Substitutions in a minibinder against a bacterial cupin type-2 domain-containing protein

Target sequence: MNPVNANIFKNIPDQLPEELIECIFKRDNIQIERIISQGHITPAGQWYDQDWDEWIMLLQGEATLLYEKDRQTFHLIAGDYLLIPAHTRHRVEWTPPGLHTIWLAAHLR

Starting binder sequence: MRERLEDIRRRLDGDEFEEAREEYMELYREYREEYGDDKSEEMKYYYGLFKEIYQKILRVRARREAARANR

Folding the sequences together gives this model.
Amino acid sequence: MNPVNANIFKNIPDQLPEELIECIFKRDNIQIERIISQGHITPAGQWYDQDWDEWIMLLQGEATLLYEKDRQTFHLIAGDYLLIPAHTRHRVEWTPPGLHTIWLAAHLR
Amino acid sequence: MRERLEDIRRRLDGDEFEEAREEYMELYREYREEYGDDKSEEMKYYYGLFKEIYQKILRVRARREAARANR
Repeated sequence: MNPVNANIFKNIPDQLPEELIECIFKRDNIQIERIISQGHITPAGQWYDQDWDEWIMLLQGEATLLYEKDRQTFHLIAGDYLLIPAHTRHRVEWTPPGLHTIWLAAHLR
Repeated sequence: MRERLEDIRRRLDGDEFEEAREEYMELYREYREEYGDDKSEEMKYYYGLFKEIYQKILRVRARREAARANR
């Protein structure tokens, strides 16, 4: 029988000088990542802009996400998920300092 | 920055909780964008205040949720 391979809440360093991004697994058309924030935000003037869809789910903590178009904001708490369509410029506006915010991200090509 | 944080802390206890929380997040974003990697003792002190105020936000939010559940 196959036991649990890993636990997304384990093996996290206490202090993170920058976001920790780890690939969980990858296939030709999908890449799954664990992302851990600790008060990090997208640097001023920078936006993420990808040629593929990205599905994200917040598992712990909270975050504010901003789309450039129409300046639409999303407040995410644990259990919330969102599909970010391809060619949607977005940035992380806030994650709480001192707390690990844990994201599950799927890049869908 | 200290005076804005003290104002936010006071307003979190009153009728302006959501407004104060939004201002906290904006002030934190300004702090990170301007001083994010600054290792000075002054900036470390402010980072500590941001952490402390976030803990207060959590406590006040929990009290407000409890109060609404008892209505």

All structures, and all judgments of whether binding rose, fell or held, were computed rather than measured.

Step 1. Honestly, the mutant with lysine in place of binder Arg32 looked like a wash for predicted binding. Lysine still lay against target Ile41 but lacked arginine's hydrogen bond to the backbone of target Gly39, which suggested that this bond was dispensable. The starting design remained the parent sequence.

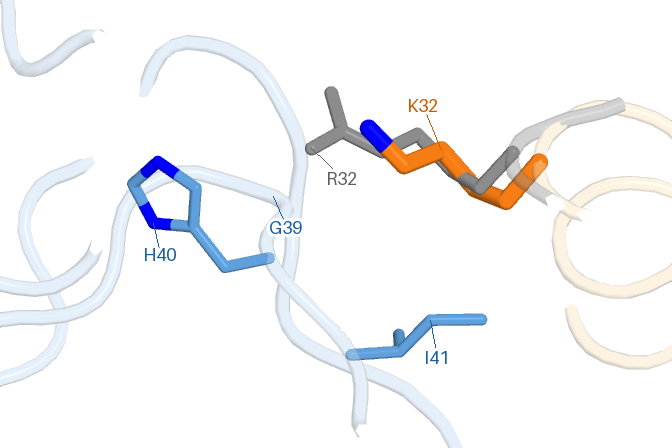
Lysine (orange) in place of binder Arg32 (gray), with target Gly39, His40 and Ile41 (blue). These views use one predicted model apiece and draw its polar contacts as dashes; the text goes by what most predictions agree on, which may be fewer bonds.

Step 2. Asparagine in place of binder Tyr28, leucine in place of Tyr47 and valine in place of Arg61 were predicted to destabilize the complex severely. No reliable binding arrangement emerged. The tyrosines had touched target Pro97 and hydrogen-bonded to the backbone of target Gly39 and Gly98, respectively, while the arginine had paired with target Glu62. No single substitution could be blamed, and none was kept.

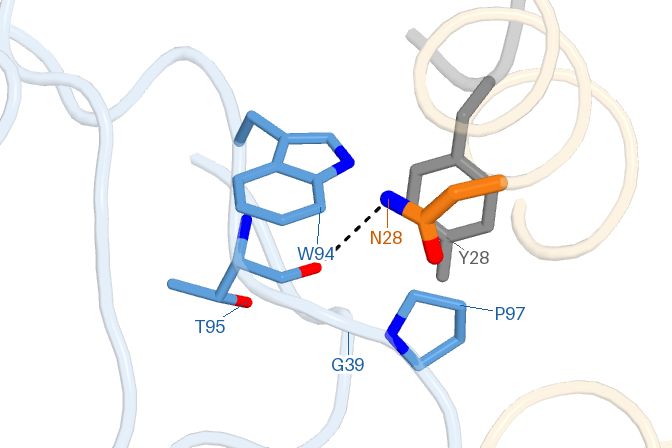
Asparagine in place of binder Tyr28, with target Gly39, Trp94, Thr95 and Pro97.

Step 3. The model suggested that arginine in place of binder Lys51, glycine in place of Gln55 and glutamine in place of Asn70 left affinity far lower. The binder could not be placed with confidence. Only Lys51 had made steady contact, with target Pro97 and Gly98. Glycine may have weakened the third helix, but the effects could not be separated. The parent sequence stood.

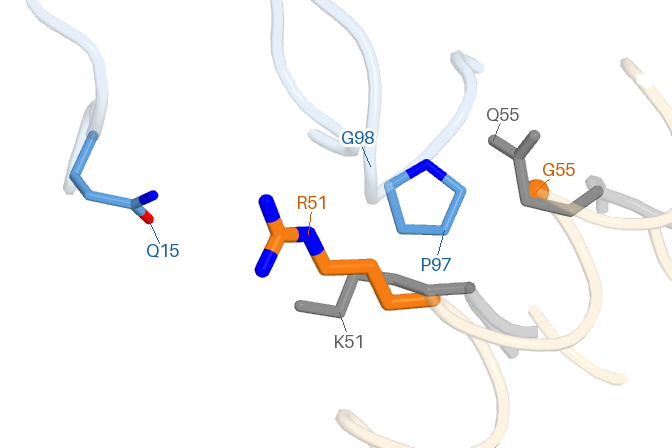
Arginine in place of binder Lys51 and glycine in place of Gln55, with target Gln15, Pro97 and Gly98.

Step 4. The mutant with tyrosine in place of binder Met25 looked like a large step backward in the prediction. Methionine had rested against target Trp94, whereas tyrosine gave no dependable complex. A broad, rigid ring may have fitted poorly where a flexible chain could adapt. It was dropped.

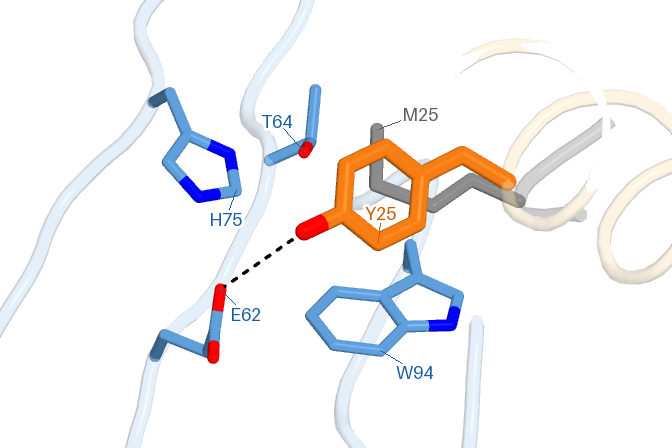
Tyrosine in place of binder Met25, with target Glu62, Thr64, His75 and Trp94.

Step 5. The computed outcome of tyrosine in place of binder Phe17 was an essentially unchanged complex. Neither ring touched the target consistently, so the added hydroxyl apparently had little to offer. Phe17 stayed.

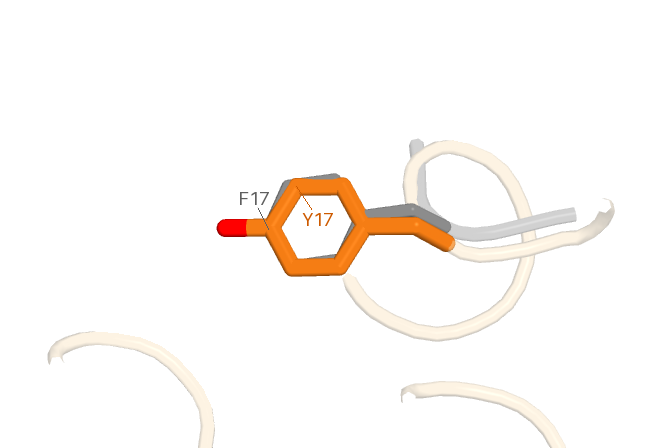
Tyrosine in place of binder Phe17, with no target residue near enough to be drawn.

Step 6. The model suggested that lysine in place of binder Met25, aspartate in place of Glu33 and valine in place of Lys51 left affinity higher than before. Lys25 kept the contact with target Trp94, plausibly through its long hydrocarbon stem. Asp33 still touched target Ala44 but lacked glutamate's salt bridge to target Arg91. Val51 kept the contacts with target Pro97 and Gly98, a nonpolar surface that may suit it. No substitution could be credited alone, and all three entered the parent sequence.

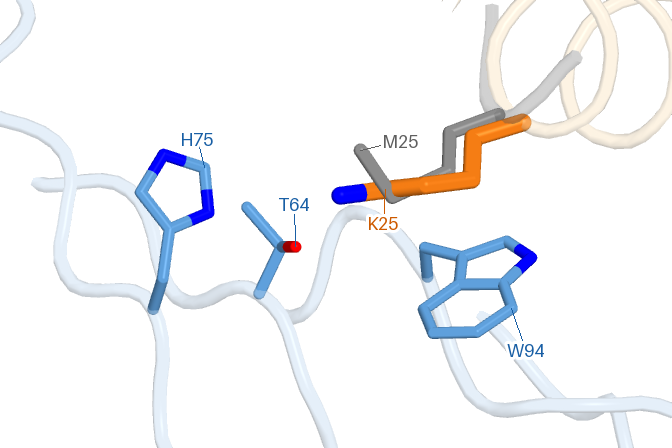
Lysine in place of binder Met25, with target Thr64, His75 and Trp94.

Step 7. With aspartate in place of binder Tyr24, the mutant looked like an improvement in predicted binding. Tyrosine had lain against target Trp94, which aspartate only grazed, but binder Phe50 now reached target Pro97. Removing the bulky ring may have let the helices settle differently against the target. Asp24 was carried forward.

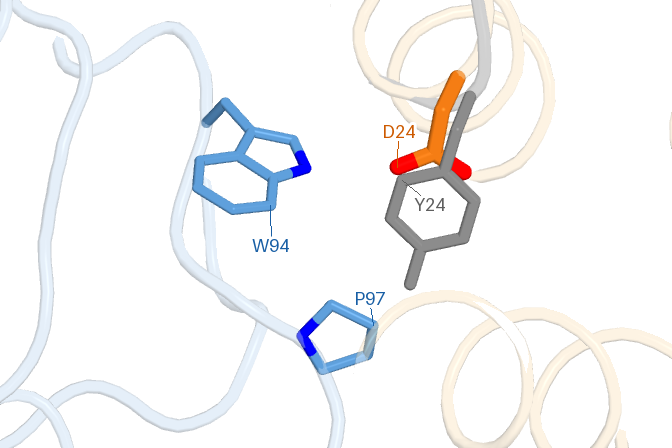
Aspartate in place of binder Tyr24, with target Trp94 and Pro97.

Step 8. Valine in place of binder Lys25 was predicted to destabilize the complex greatly. Lysine had reached target Trp94, and with valine the binder's position became uncertain. Valine is short, branched near the backbone and less suited to helices, so it probably could not do what methionine or lysine had done. Lys25 stayed.

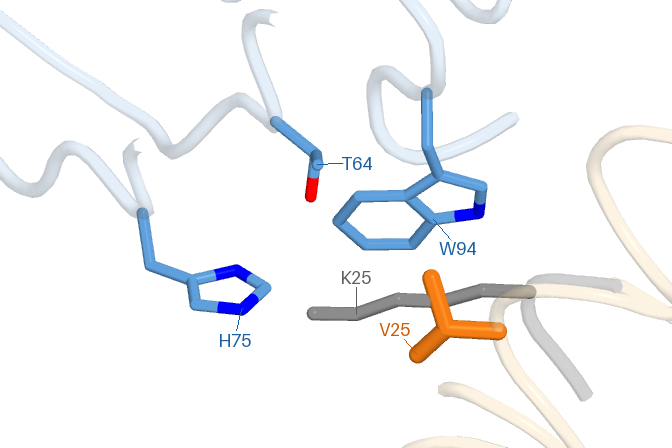
Valine in place of binder Lys25, laid onto the parent's pose, with target Thr64, His75 and Trp94.

Step 9. The model suggested that lysine in place of binder Asp24 left affinity far lower. No trustworthy complex emerged, a result that aspartate's marginal contact with target Trp94 did not explain. Another positive charge near binder Arg21 and Lys25 may have been unfavorable. The parent sequence was unchanged.

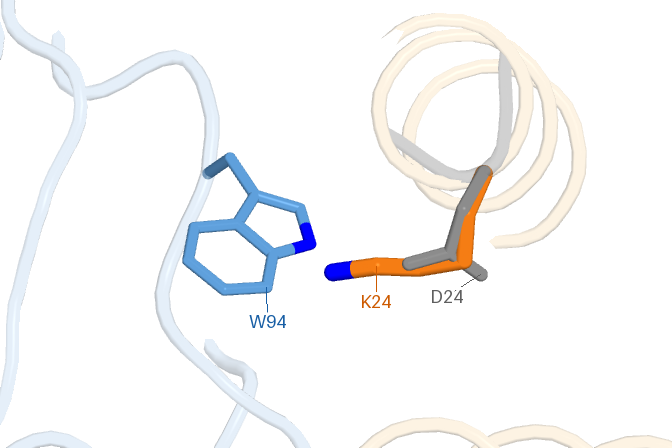
Lysine in place of binder Asp24, laid onto the parent's pose, with target Trp94.

Step 10. Honestly, the mutant with isoleucine in place of binder Tyr47 looked like a step backward for modelled binding. Tyrosine had lain against target Pro97 and hydrogen-bonded to the backbone of target Gly98, while isoleucine made no lasting contact. This loop seemed to need tyrosine's reach and polar tip, beyond mere hydrophobicity. Tyr47 was retained.

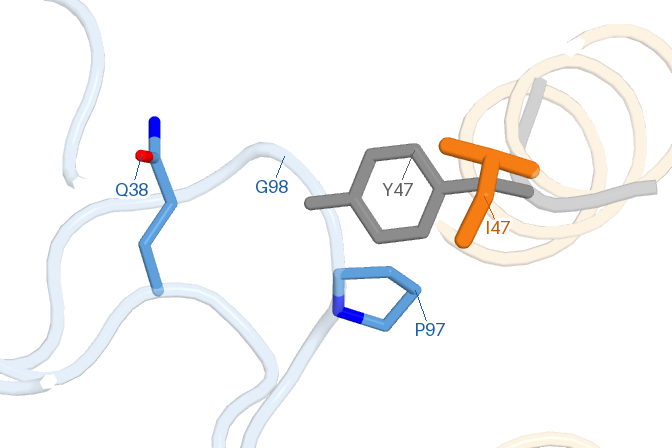
Isoleucine in place of binder Tyr47, with target Gln38, Pro97 and Gly98.

Step 11. The computed outcome of proline in place of binder Tyr28 was a badly destabilized complex. No convincing arrangement remained. Tyrosine had spanned target Gly39, Trp94 and Pro97 and hydrogen-bonded to the Gly39 backbone. Proline could not replace that ring and probably also distorted the second helix, so both effects may have contributed. It was discarded.

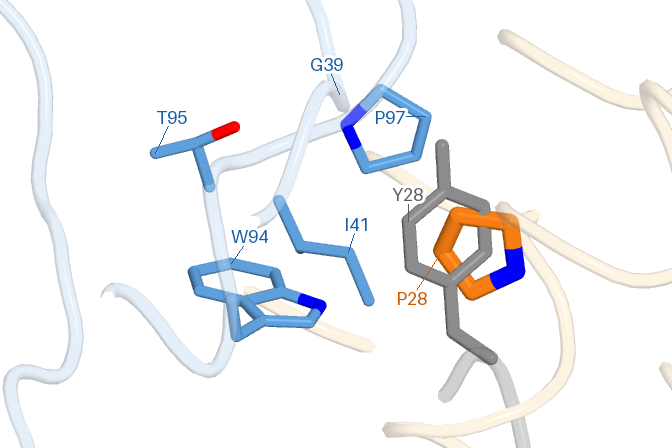
Proline in place of binder Tyr28, with target Gly39, Ile41, Trp94, Thr95 and Pro97.

Step 12. The model suggested that aspartate in place of binder Lys25 left affinity far lower. Again the binder could not be reliably positioned. Aspartate lacks a long nonpolar stem to lay against target Trp94. Taken with tyrosine and valine, this pointed to a need for a long, flexible, unbranched chain. Lys25 remained.

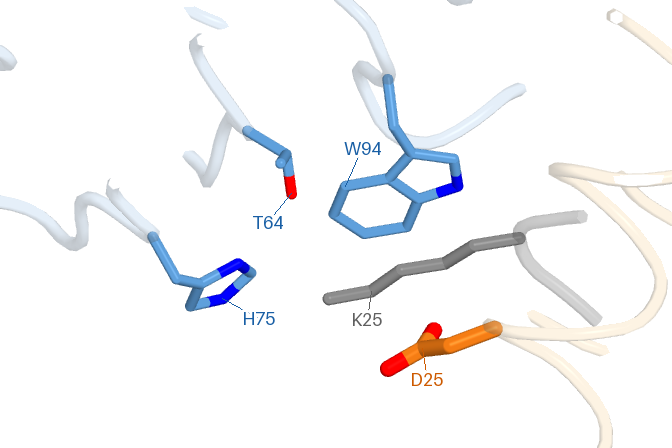
Aspartate in place of binder Lys25, with target Thr64, His75 and Trp94.

Step 13. The mutant with lysine in place of binder Arg61 looked like a wash in the prediction. Arginine had formed a salt bridge with target Glu62, which lysine hardly reached, so the pairing appeared to add little. The parent sequence kept arginine.

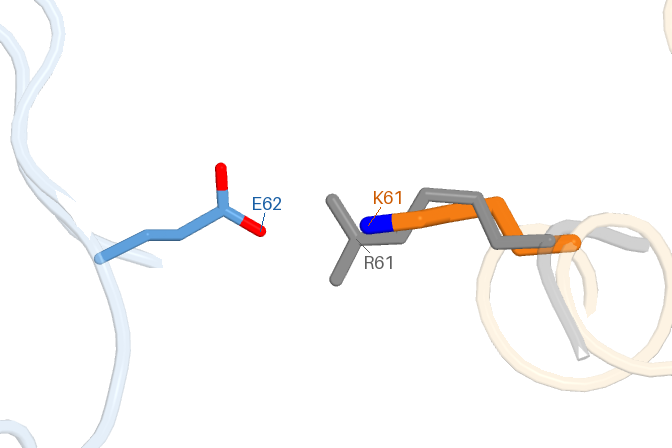
Lysine in place of binder Arg61, with target Glu62.

Step 14. Glutamate in place of binder Arg61 was predicted to leave the complex about as stable as before. The charge was reversed and the salt bridge to target Glu62 disappeared, with no steady contact replacing it. Water may have screened the charges here enough to make the choice unimportant. Arg61 stayed.

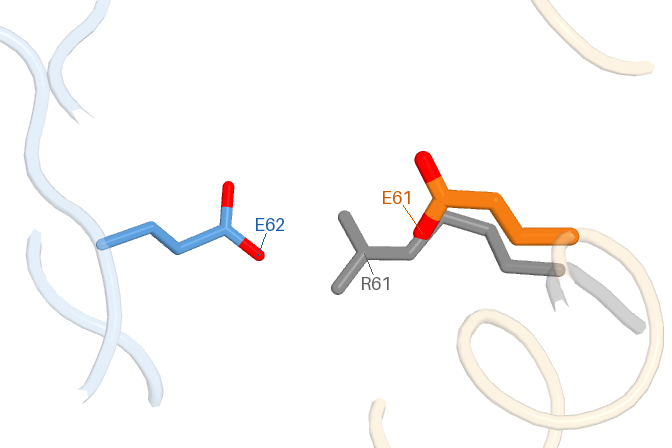
Glutamate in place of binder Arg61, with target Glu62.

Step 15. The model suggested that histidine in place of binder Tyr54 left affinity lower than before. Histidine still touched target Trp94, Pro96 and Leu99, but lost tyrosine's contact and hydrogen bond with target Glu62, probably because it was too short. A salt bridge from binder Arg21 to the same glutamate also vanished. Tyr54 was retained.

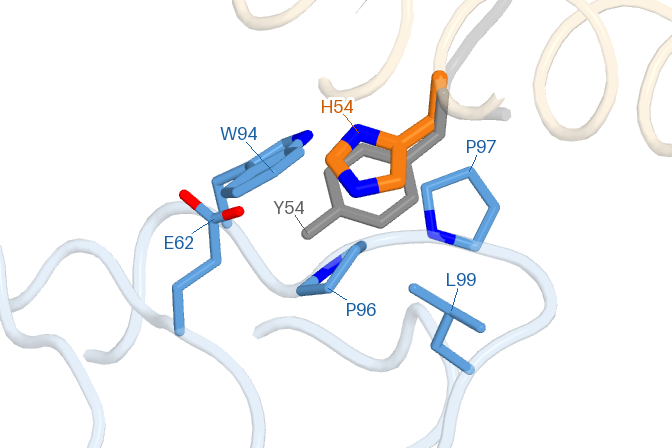
Histidine in place of binder Tyr54, with target Glu62, Trp94, Pro96, Pro97 and Leu99.

Step 16. With histidine in place of binder Asp24, the mutant looked like a wash for predicted binding. Aspartate had only brushed target Trp94, whereas histidine lay against target Pro97. Binder Tyr28 gained contact with target Ile41, and the salt bridge from binder Arg21 to target Glu62 was lost. These changes may have offset one another, and a negative charge at this position did not seem essential. Asp24 stayed.

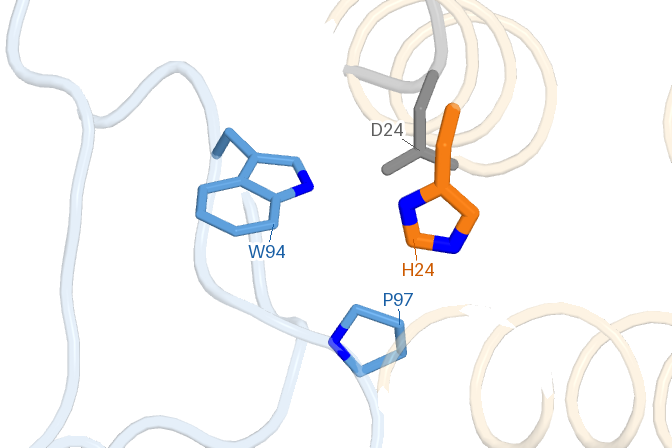
Histidine in place of binder Asp24, with target Trp94 and Pro97.

Step 17. The computed outcome of phenylalanine in place of binder Arg21 was a more stable complex. Arginine's salt bridge with target Glu62 gave way to a ring resting against target Trp94. Covering more of that aromatic surface was apparently worth more than the charge pair. Phe21 was carried forward.

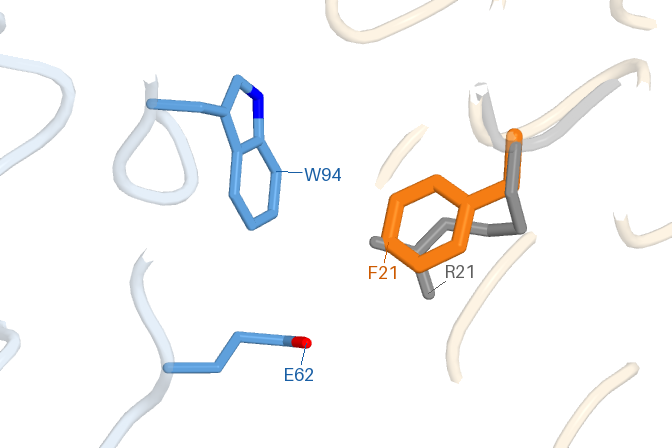
Phenylalanine in place of binder Arg21, with target Glu62 and Trp94.

The best design overall came from step 17 and carried Phe21, Asp24, Lys25, Asp33 and Val51. It was predicted to bind far better than the starting design, with a confidently modelled interface.

Final binder sequence: MRERLEDIRRRLDGDEFEEAFEEDKELYREYRDEYGDDKSEEMKYYYGLFVEIYQKILRVRARREAARANR

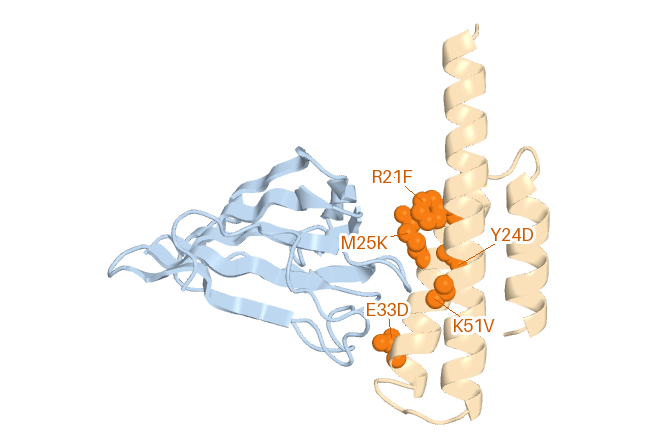
The final complex, with the target pale blue, the binder pale orange and the side chains that differ from the start as orange spheres.

The predictions favored a binder that covered target Trp94 and the loop from Pro96 to Leu99. Around the tryptophan, they favored phenylalanine at binder position 21 and a long, flexible chain at 25, such as lysine or methionine. Tyrosines at binder positions 28, 47 and 54 combined ring contacts with hydrogen bonds to the Gly39 backbone, the Gly98 backbone and Glu62 of the target, respectively. Binder Phe50 and Val51 added nonpolar contact at target Pro97, though neither was tested alone. At binder position 24, aspartate or histidine was preferred to tyrosine.

The predictions disfavored tyrosine, valine or aspartate at binder position 25, lysine at 24, proline at 28, and the shorter isoleucine at 47 or histidine at 54. Salt bridges to target Glu62 from binder positions 21 and 61 appeared expendable, while the one from binder Arg29 to target Glu93 went untested. Overall, the predictions favored well-fitted nonpolar contact, held by tyrosine hydrogen bonds, over charge pairing.